Interviewer: The binder covers a stretch of beta strands and the loops beside them on a GyrI-like small molecule binding domain-containing protein from Cyanobacteriota.

The target sequence is: MNKLDLHSKIYRFDNDDNLYFVTIILVDGKPIADFSYYATSLTELNNTLKQNGKYFILTCWCGVPDCAGIEQGIQVTHYQDTVKWTINQPSPHRVFTFSENDYKAVITEGIKQIKEDLANLWFTHTGEYNDKLEIVPRWEDNQELIELLNIHR

The starting minibinder, 69 residues long, is: MSEEPKLYRGTAYFIDDETGEERYVDTFTVNASSPKELKRLVRREAFARIMASEKYQSSGIIRVELEEL

Predicted structure:
Amino acid sequence: MNKLDLHSKIYRFDNDDNLYFVTIILVDGKPIADFSYYATSLTELNNTLKQNGKYFILTCWCGVPDCAGIEQGIQVTHYQDTVKWTINQPSPHRVFTFSENDYKAVITEGIKQIKEDLANLWFTHTGEYNDKLEIVPRWEDNQELIELLNIHR
Amino acid sequence: MSEEPKLYRGTAYFIDDETGEERYVDTFTVNASSPKELKRLVRREAFARIMASEKYQSSGIIRVELEEL
């Protein structure tokens, strides 16, 4: 069984006042190889918990998968006590299989931790810094992400 | 769209928030036709290289030095 982990980090560019909050998916302790150019969509990831489907878990930094050339997404299949990710694009073909219970726990607890981290950032930067926190992929016009993370702007 | 693309070399450094040390990350090239496109491509390339590295797991500052080729 593969092991899923979520890590979050804050980045800044030296010529930009913005703080970029980034979530990284780790499989077996490592970023998914060849996918470093992609951002993690938390809303797509959360939506995988309930049903099978194709999800743009890895997407463009702007939030539009097509901008990064992603046309198919990741096929997510729940079967008995497992969750399977089938990645056909980009090449090479990849399959990861997770325990259903671990998968749900990691995503649910990971999102809970992200909400707490963001609340601490807003509290520390009240007022002057609210405009300066950006969640990658870009969240400004993404109401679903705002509701998932309980962000008030 | 009417402007001729120019080639730039970017050198990315990462300043670790926990240690304060600046380290070389990578060098890349981008081909851009405008200052806006240049900024976008540079940030994407620098970000991707830091995200791909297991060494840069801390939060920090990304600094890129640009040189027009």
């Amino acid at each position: 069984m593969n092991k899923l982990d979520l890590h979050s980090k804050i980045y800044r560019f030296d010529n930009d006042d913005n703080l970029y909050f980034v979530t990284i998916i780790l499989v077996d302790g490592k970023p998914i190889a060849d996918f470093s150019y992609y951002a993690t969509s938390l809303t797509e990831l959360n939506n995988t918990l309930k049903q099978n489907g194709k999800y743009f878990i890895l997407t463009c930094w702007c939030g539009v998968p097509d901008c990064a050339g992603i046309e198919q997404g990741i096929q997510v299949t729940h079967y008995q006590d497992t969750v399977k990710w089938t990645i056909n694009q980009p090449s090479p073909h990849r399959v990861f299989t997770f325990s259903e219970n671990d998968y749900k726990a990691v995503i649910t607890e990971g999102i809970k931790q992200i909400k707490e981290d963001l609340a601490n950032l807003w509290f520390t930067h009240t007022g002057e810094y609210n405009d300066k926190l950006e969640i990658v992929p870009r969240w400004e016009d993404n109401q679903e992400l705002i509701e998932l993370l309980n962000i008030h702007r | 769209m009417s402007e001729e693309p120019k080639l730039y070399r970017g050198t990315a450094y990462f300043i670790d928030d926990e240690t304060g040390e600046e380290r070389y990350v990578d060098t890349f090239t981008v081909n851009a036709s405008s200052p806006k496109e240049l900024k976008r491509l540079v940030r994407r390339e620098a970000f991707a290289r830091i995200m791909a590295s297991e060494k840069y797991q801390s939060s920090g500052i990304i600094r890129v030095e640009l040189e027009e080729l």

How do they meet?

Designer: The binder's third strand pairs with the target backbone at I10, R12 and D14, while its helix lies across target Y11, F13, Y37 and W61. All structures and outcomes here are computed, and none is measured at the bench. Each step mutates the parent sequence, meaning the best design so far.

Interviewer: What happens with Y to W at position 56 and G to W at position 60?

Designer: Predicted affinity is lower. In the parent, the loop residue Y56 makes a backbone hydrogen bond to target K9, and G60 pairs with target I10 and R12. The variant cannot be placed reliably. An indole may crowd the strand pairing where glycine fits, but this step cannot separate the mutations.

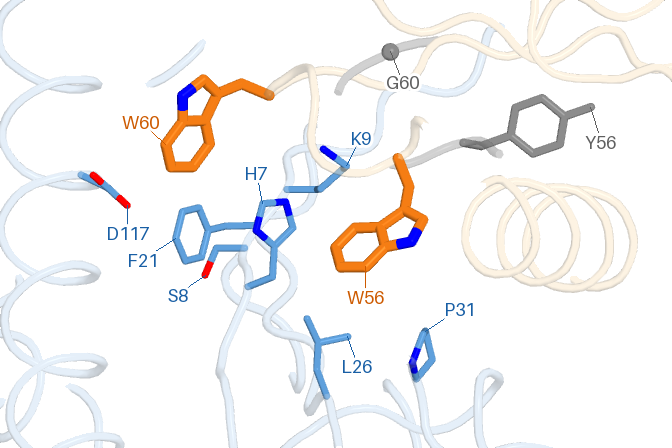
Y to W at 56 and G to W at 60 near target K9, L26 and P31, with old side chains gray, new ones orange and target residues blue. Only one of the repeated predictions is pictured each time, with dashes for its possible hydrogen bonds; some don't hold up in repeat predictions, and the text doesn't count them.

Interviewer: And E to R at position 54, in a loop?

Designer: The calculation strongly disfavors it. Binder E54 has no lasting contact with the target, yet reversing its charge leaves the binding position uncertain. The contacts don't explain this.

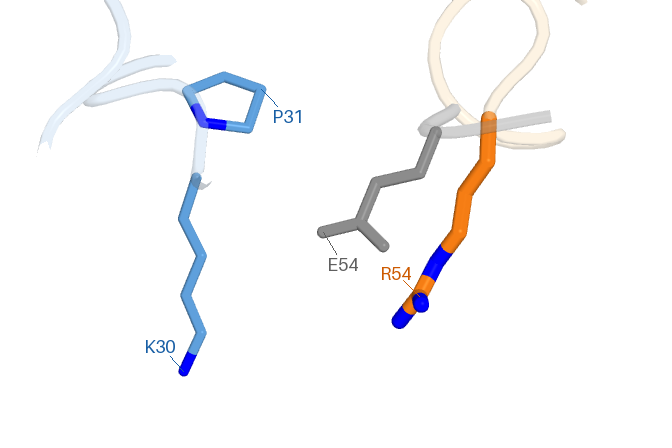
E to R at 54, with target K30 and P31.

Interviewer: On the helix, what about R to K at position 49 and A to V at position 52?

Designer: Predicted affinity is essentially unchanged. Binder R49 only grazes target Y37, and lysine holds no regular contact. Valine at 52 packs against target P31 and S36, where alanine just brushes S36, but the pair brings no net gain and is not kept.

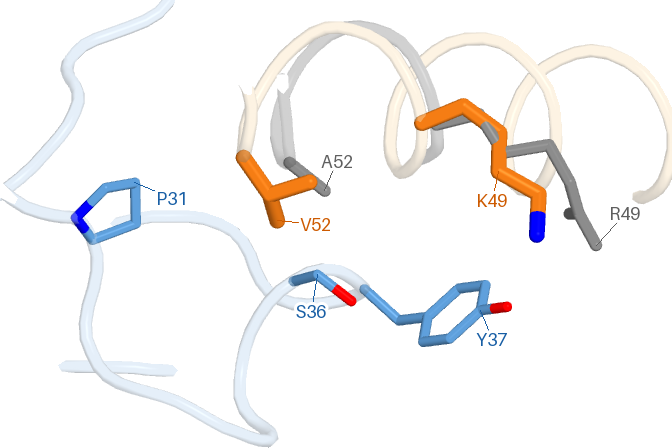
R to K at 49 and A to V at 52, with target P31, S36 and Y37.

Interviewer: How does S to D at position 59 fare?

Designer: The calculation neither favors nor disfavors it. Like serine, aspartate in this loop rests on target I10 and hydrogen bonds to its backbone, so a small polar side chain seems sufficient. Binder Y56 adds a backbone hydrogen bond to target Y11, without evident benefit. The parent stays.

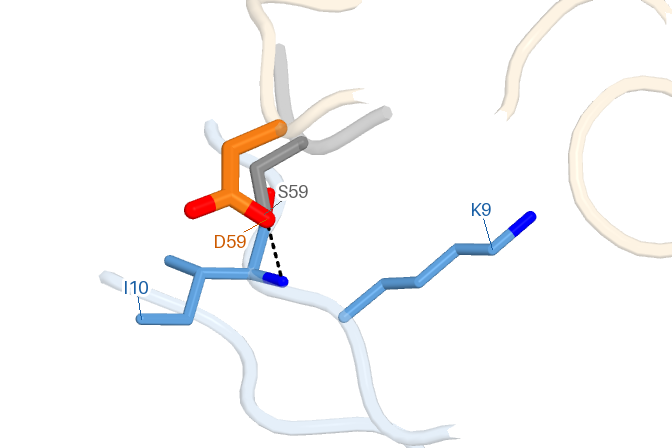
S to D at 59, with target K9 and I10.

Interviewer: Next come S to D at position 58 and I to K at position 62.

Designer: Predicted affinity is much lower. Binder S58 only skims target K9 and Y11, whereas I62 packs against target Y11 and F13 and pairs its backbone with R12 and D14. No dependable complex emerges. A charge against those aromatic rings is a plausible cause, though the aspartate could contribute.

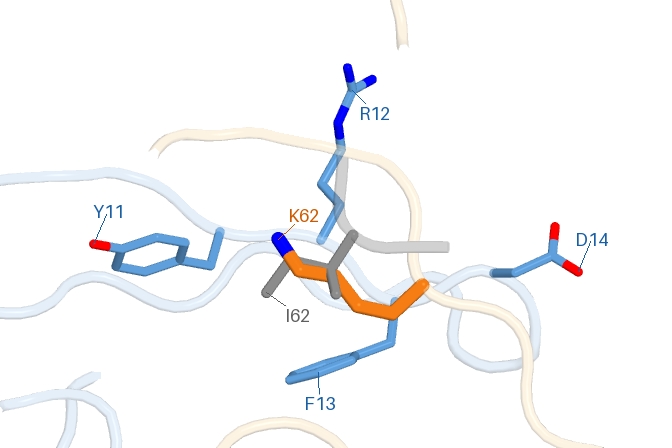
I to K at 62, with target Y11, R12, F13 and D14.

Interviewer: What of F to G at position 14 with R to H at position 63?

Designer: That pair is disfavored by the calculation, and its placement is doubtful. In the parent, F14 on the first strand lies against target Y11, and R63 on the third lies against target D14. Glycine removes a hydrophobic side chain and may loosen the sheet, while histidine is shorter and mostly uncharged. Either could matter.

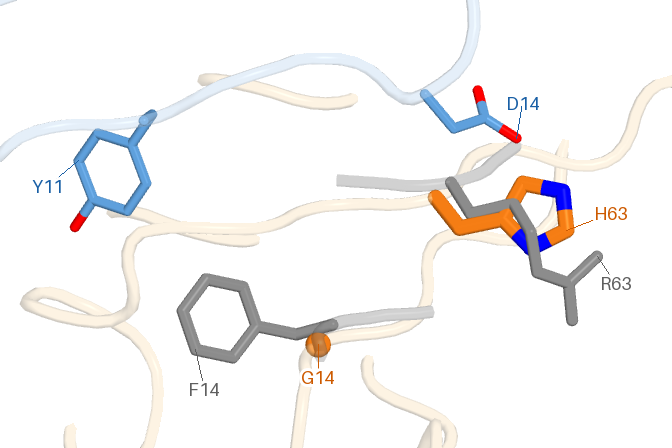
F to G at 14 and R to H at 63, overlaid on the parent's pose, with target Y11 and D14.

Interviewer: And D to E at position 17 with R to N at position 49?

Designer: Predicted affinity comes out lower, with no settled arrangement. The parent's loop residue D17 forms a salt bridge with target R12, and its R49 is marginal at target Y37. Glutamate keeps the charge but alters the reach, and asparagine suits helices less well than arginine. The contacts don't identify the cause.

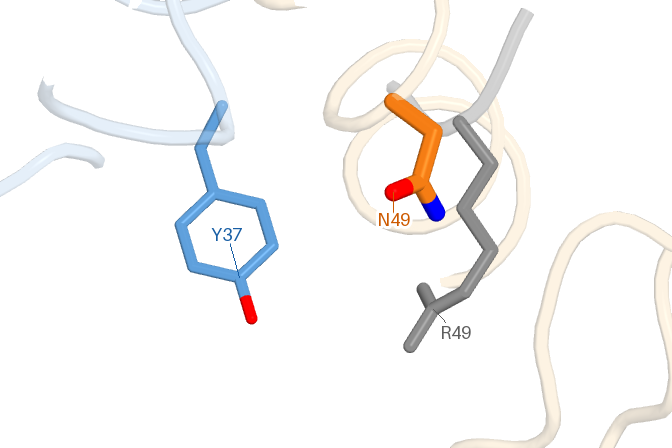
R to N at 49, with target Y37.

Interviewer: Suppose we take R to S at position 44 and I to Y at position 62.

Designer: The calculation heavily disfavors that, and gives no trustworthy pose. Binder R44, on the helix, has only a glancing contact with target W61. Tyrosine may be too bulky for the space I62 fills beside target Y11 and F13, but its effect isn't isolated.

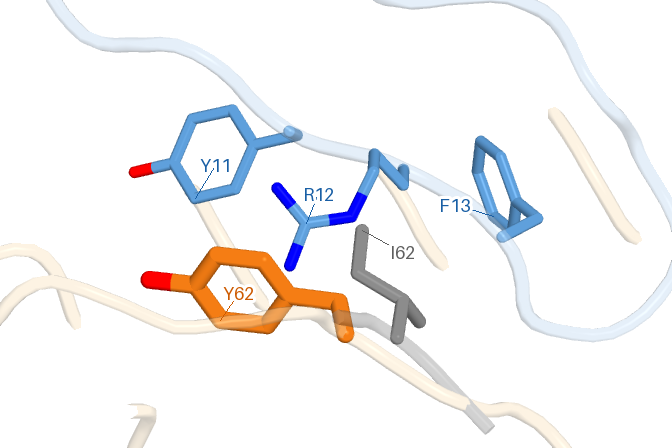
I to Y at 62, overlaid on the parent's pose, with target Y11, R12 and F13.

Interviewer: What follows from R to F at position 43 and S to T at position 59?

Designer: Lower predicted affinity, and an ill-defined complex. From the helix, R43 packs on target F13 and D16, forms a salt bridge with D16 and hydrogen bonds to Y20. Phenylalanine cannot supply those polar interactions. Threonine keeps the hydroxyl that S59 offers near target I10, so I suspect the lost arginine, without proof.

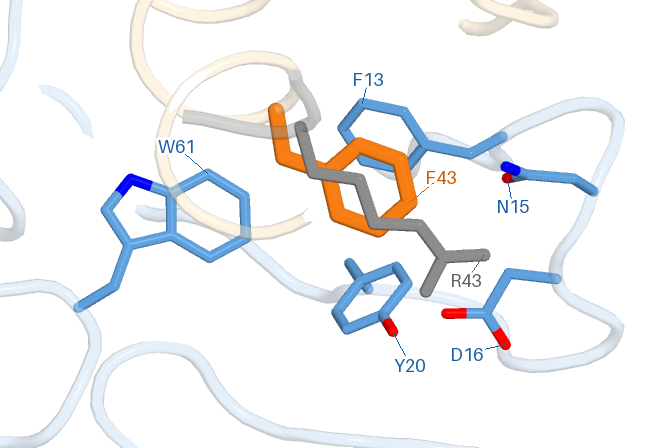
R to F at 43, with target F13, D16 and Y20.

Interviewer: How about I to P at position 50?

Designer: Predicted affinity is far lower. Binder I50 packs against target Y11 from within the helix. Proline lacks the amide hydrogen that a helix needs, so it probably distorts this surface, consistent with the variant finding no clear position on the target.

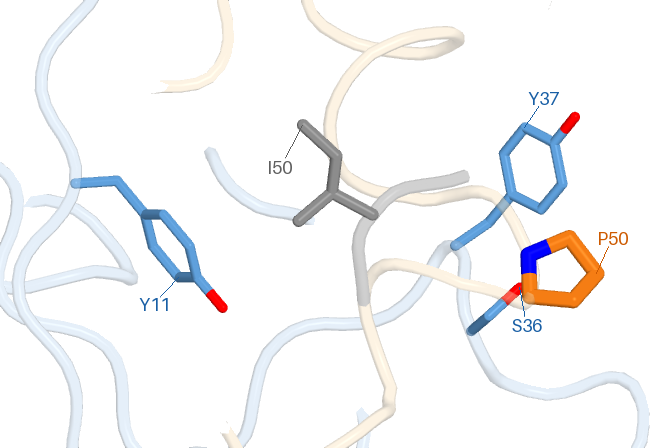
I to P at 50, overlaid on the parent's pose, with target Y11, S36 and Y37.

Interviewer: And I to V at position 62?

Designer: This leaves predicted affinity about level. Valine preserves the backbone pairing with target R12 and D14 and the packing on F13, though it no longer reaches Y11. A compact, beta-branched hydrophobic residue appears adequate for this strand. The parent keeps isoleucine.

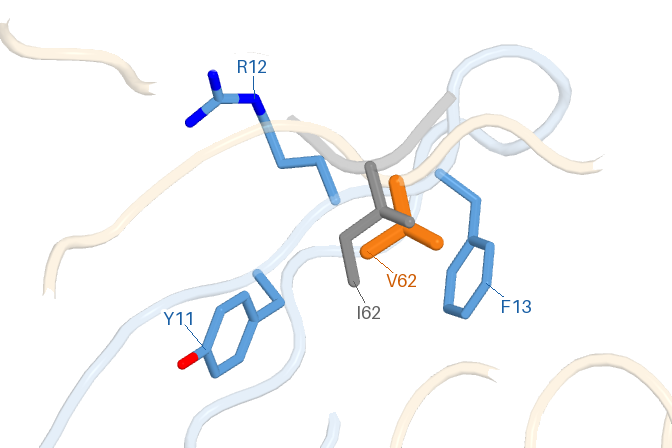
I to V at 62, with target Y11, R12 and F13.

Interviewer: What about A to S at position 48 with S to P at position 59?

Designer: Together they are sharply disfavored by the calculation, and the docking becomes unreliable. Binder A48 sits against target Y37, and S59 hydrogen bonds to the backbone of target I10. Serine adds polarity to a close aromatic contact, while proline removes a hydroxyl and constrains the loop. Both are possible causes.

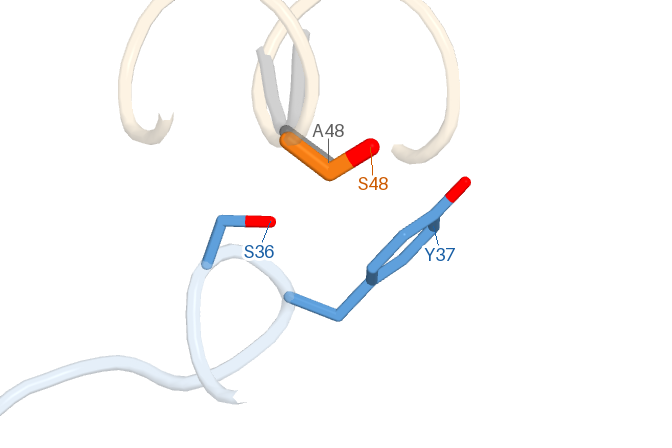
A to S at 48, overlaid on the parent's pose, with target S36 and Y37.

Interviewer: Does F to M at position 14 change anything?

Designer: Predicted affinity hardly moves. Methionine packs on target Y11 as phenylalanine does, which suggests that this contact needs no aromatic ring on the binder's side. The mutation isn't carried forward.

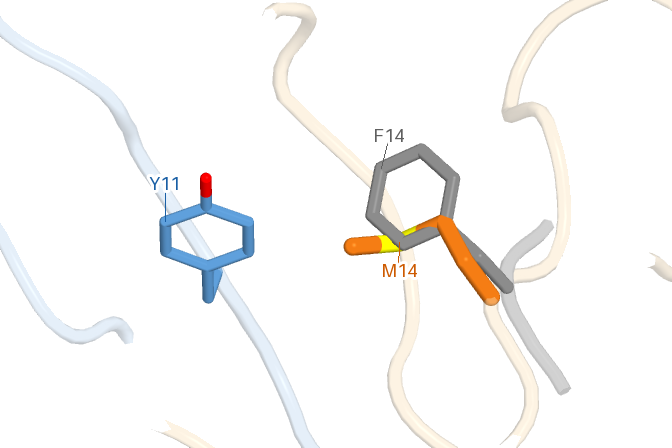
F to M at 14, with target Y11.

Interviewer: And I to K at position 62 by itself?

Designer: It is strongly disfavored by the calculation. Isoleucine's packing and strand pairing give way to an unresolved interface, so lysine is damaging even without the mutation at 58. Since valine is tolerated, the likely problem is a long, charged side chain against target Y11 and F13.

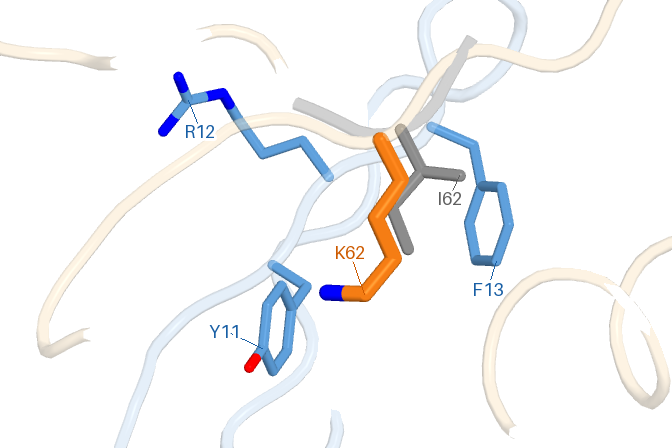
I to K at 62, overlaid on the parent's pose, with target Y11, R12 and F13.

Interviewer: What does Y to W at position 56 do alone?

Designer: Predicted affinity is much higher, and this becomes the parent sequence. Where tyrosine makes a backbone hydrogen bond to target K9, tryptophan packs against target L26 and P31. Its larger ring system seems to suit that hydrophobic patch. Elsewhere, binder A48 gains a backbone hydrogen bond to target S36, binder M51 packs on that serine, and binder S58 gains a backbone hydrogen bond to target Y11. This also points to tryptophan at 60 as the liability in the first step.

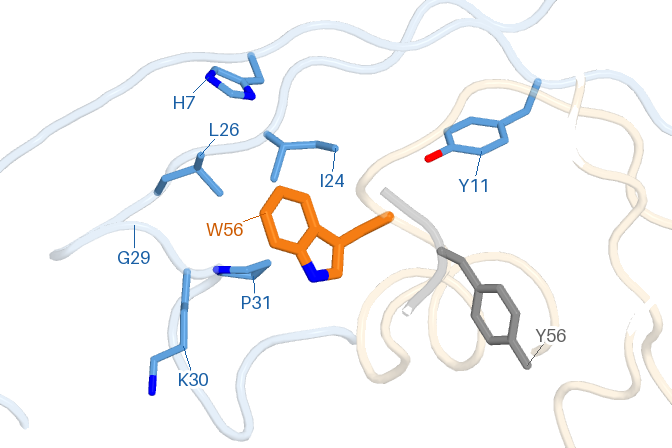
Y to W at 56, with the old binder overlaid on the new pose, near target I24, L26 and P31.

Interviewer: From there, what about E to W at position 45?

Designer: Much lower predicted affinity. In this parent, E45 on the helix hydrogen bonds to target Y37 and packs against it. Tryptophan makes no persistent target contact, and binder I50 loses its packing on target Y11. The helix probably sits less well without the glutamate's hold on the tyrosine.

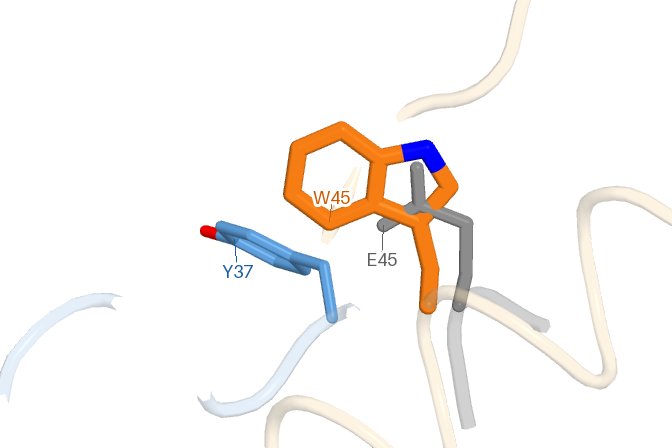
E to W at 45, with target Y37.

Interviewer: And F to L at position 14 with R to I at position 44?

Designer: The calculation favors the pair, and both mutations enter the parent sequence. Leucine maintains the packing on target Y11. At 44, arginine lies against target Y37, while isoleucine reaches both Y37 and W61, plausibly a better match for those rings. Binder M51 gains packing on target W61, and binder W56 on target I24. This comes despite binder D17 losing its salt bridge to target R12 and binder R43 its packing on target D16. Neither mutation is tested alone, so neither can take the credit.

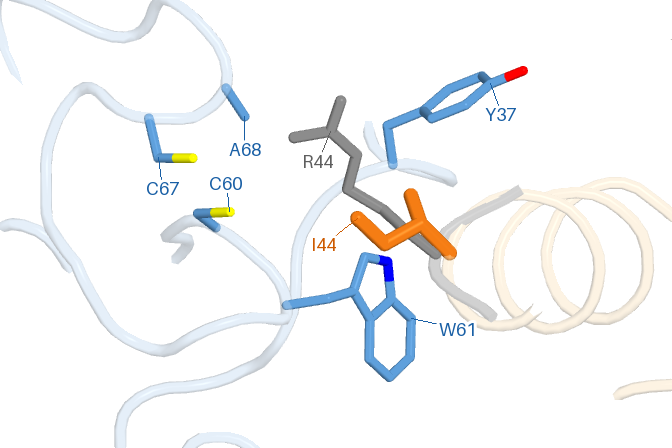
R to I at 44, with target Y37 and W61.

Interviewer: What happens with M to H at position 51?

Designer: Predicted affinity ends up far lower. From the helix, methionine packs against target I24, S36 and W61, whereas histidine merely brushes S36. Binder E45 and A48 also lose contacts with target Y37. A rigid, polar ring seems a poor substitute for a flexible hydrophobic chain here.

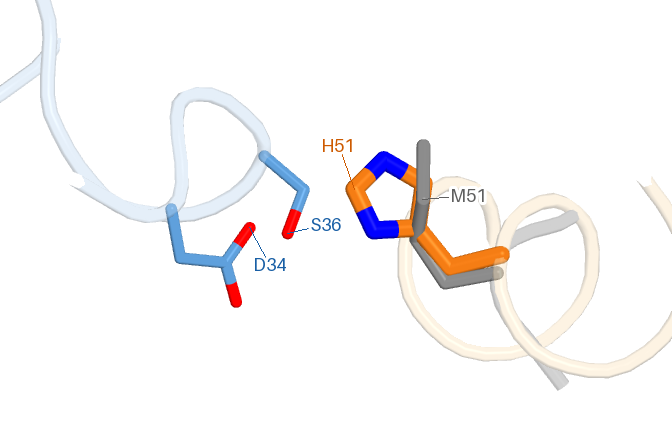
M to H at 51, with the old binder overlaid on the new pose, near target D34 and S36.

Interviewer: Which design is best overall?

Designer: The one carrying F to L at position 14, R to I at position 44 and Y to W at position 56. Its predicted affinity is much higher than the starting design's, and its interface is modelled with confidence.

Its sequence is: MSEEPKLYRGTAYLIDDETGEERYVDTFTVNASSPKELKRLVRIEAFARIMASEKWQSSGIIRVELEEL

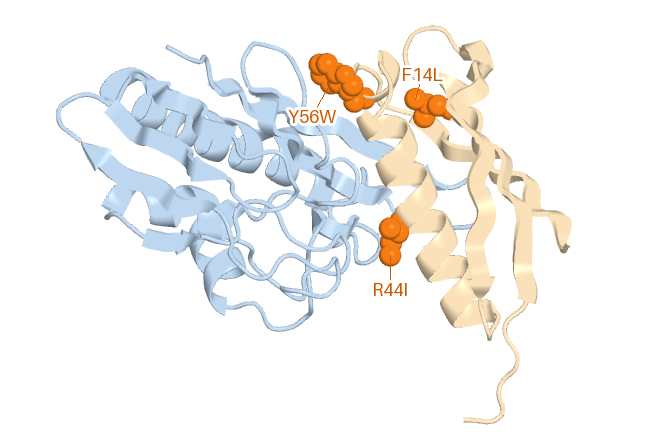
The whole final complex, with the target pale blue, the binder pale orange and side chains that differ from the start as orange spheres.

Interviewer: So what does this target want from a binder?

Designer: The predictions favor a strand paired with target I10, R12 and D14, with glycine at binder position 60 and isoleucine or valine at 62. Beside it they favor hydrophobic packing: tryptophan at 56 against target I24, L26 and P31, methionine at 51 against target I24, S36 and W61, and isoleucine at 50 against target Y11. Binder F47 is also central, though never varied. Position 14 accepts several sizeable hydrophobic residues, and isoleucine at 44 is favored in combination with leucine there.

The best design also keeps polar partners: binder R43 for target D16 and Y20, binder E45 for target Y37, and serine at 59 for the target backbone, where aspartate serves too. The predictions argue against lysine at 62, proline at 50, histidine at 51, tryptophan at 45 and arginine at 54, and less directly against bulky aromatics at 60 and 62.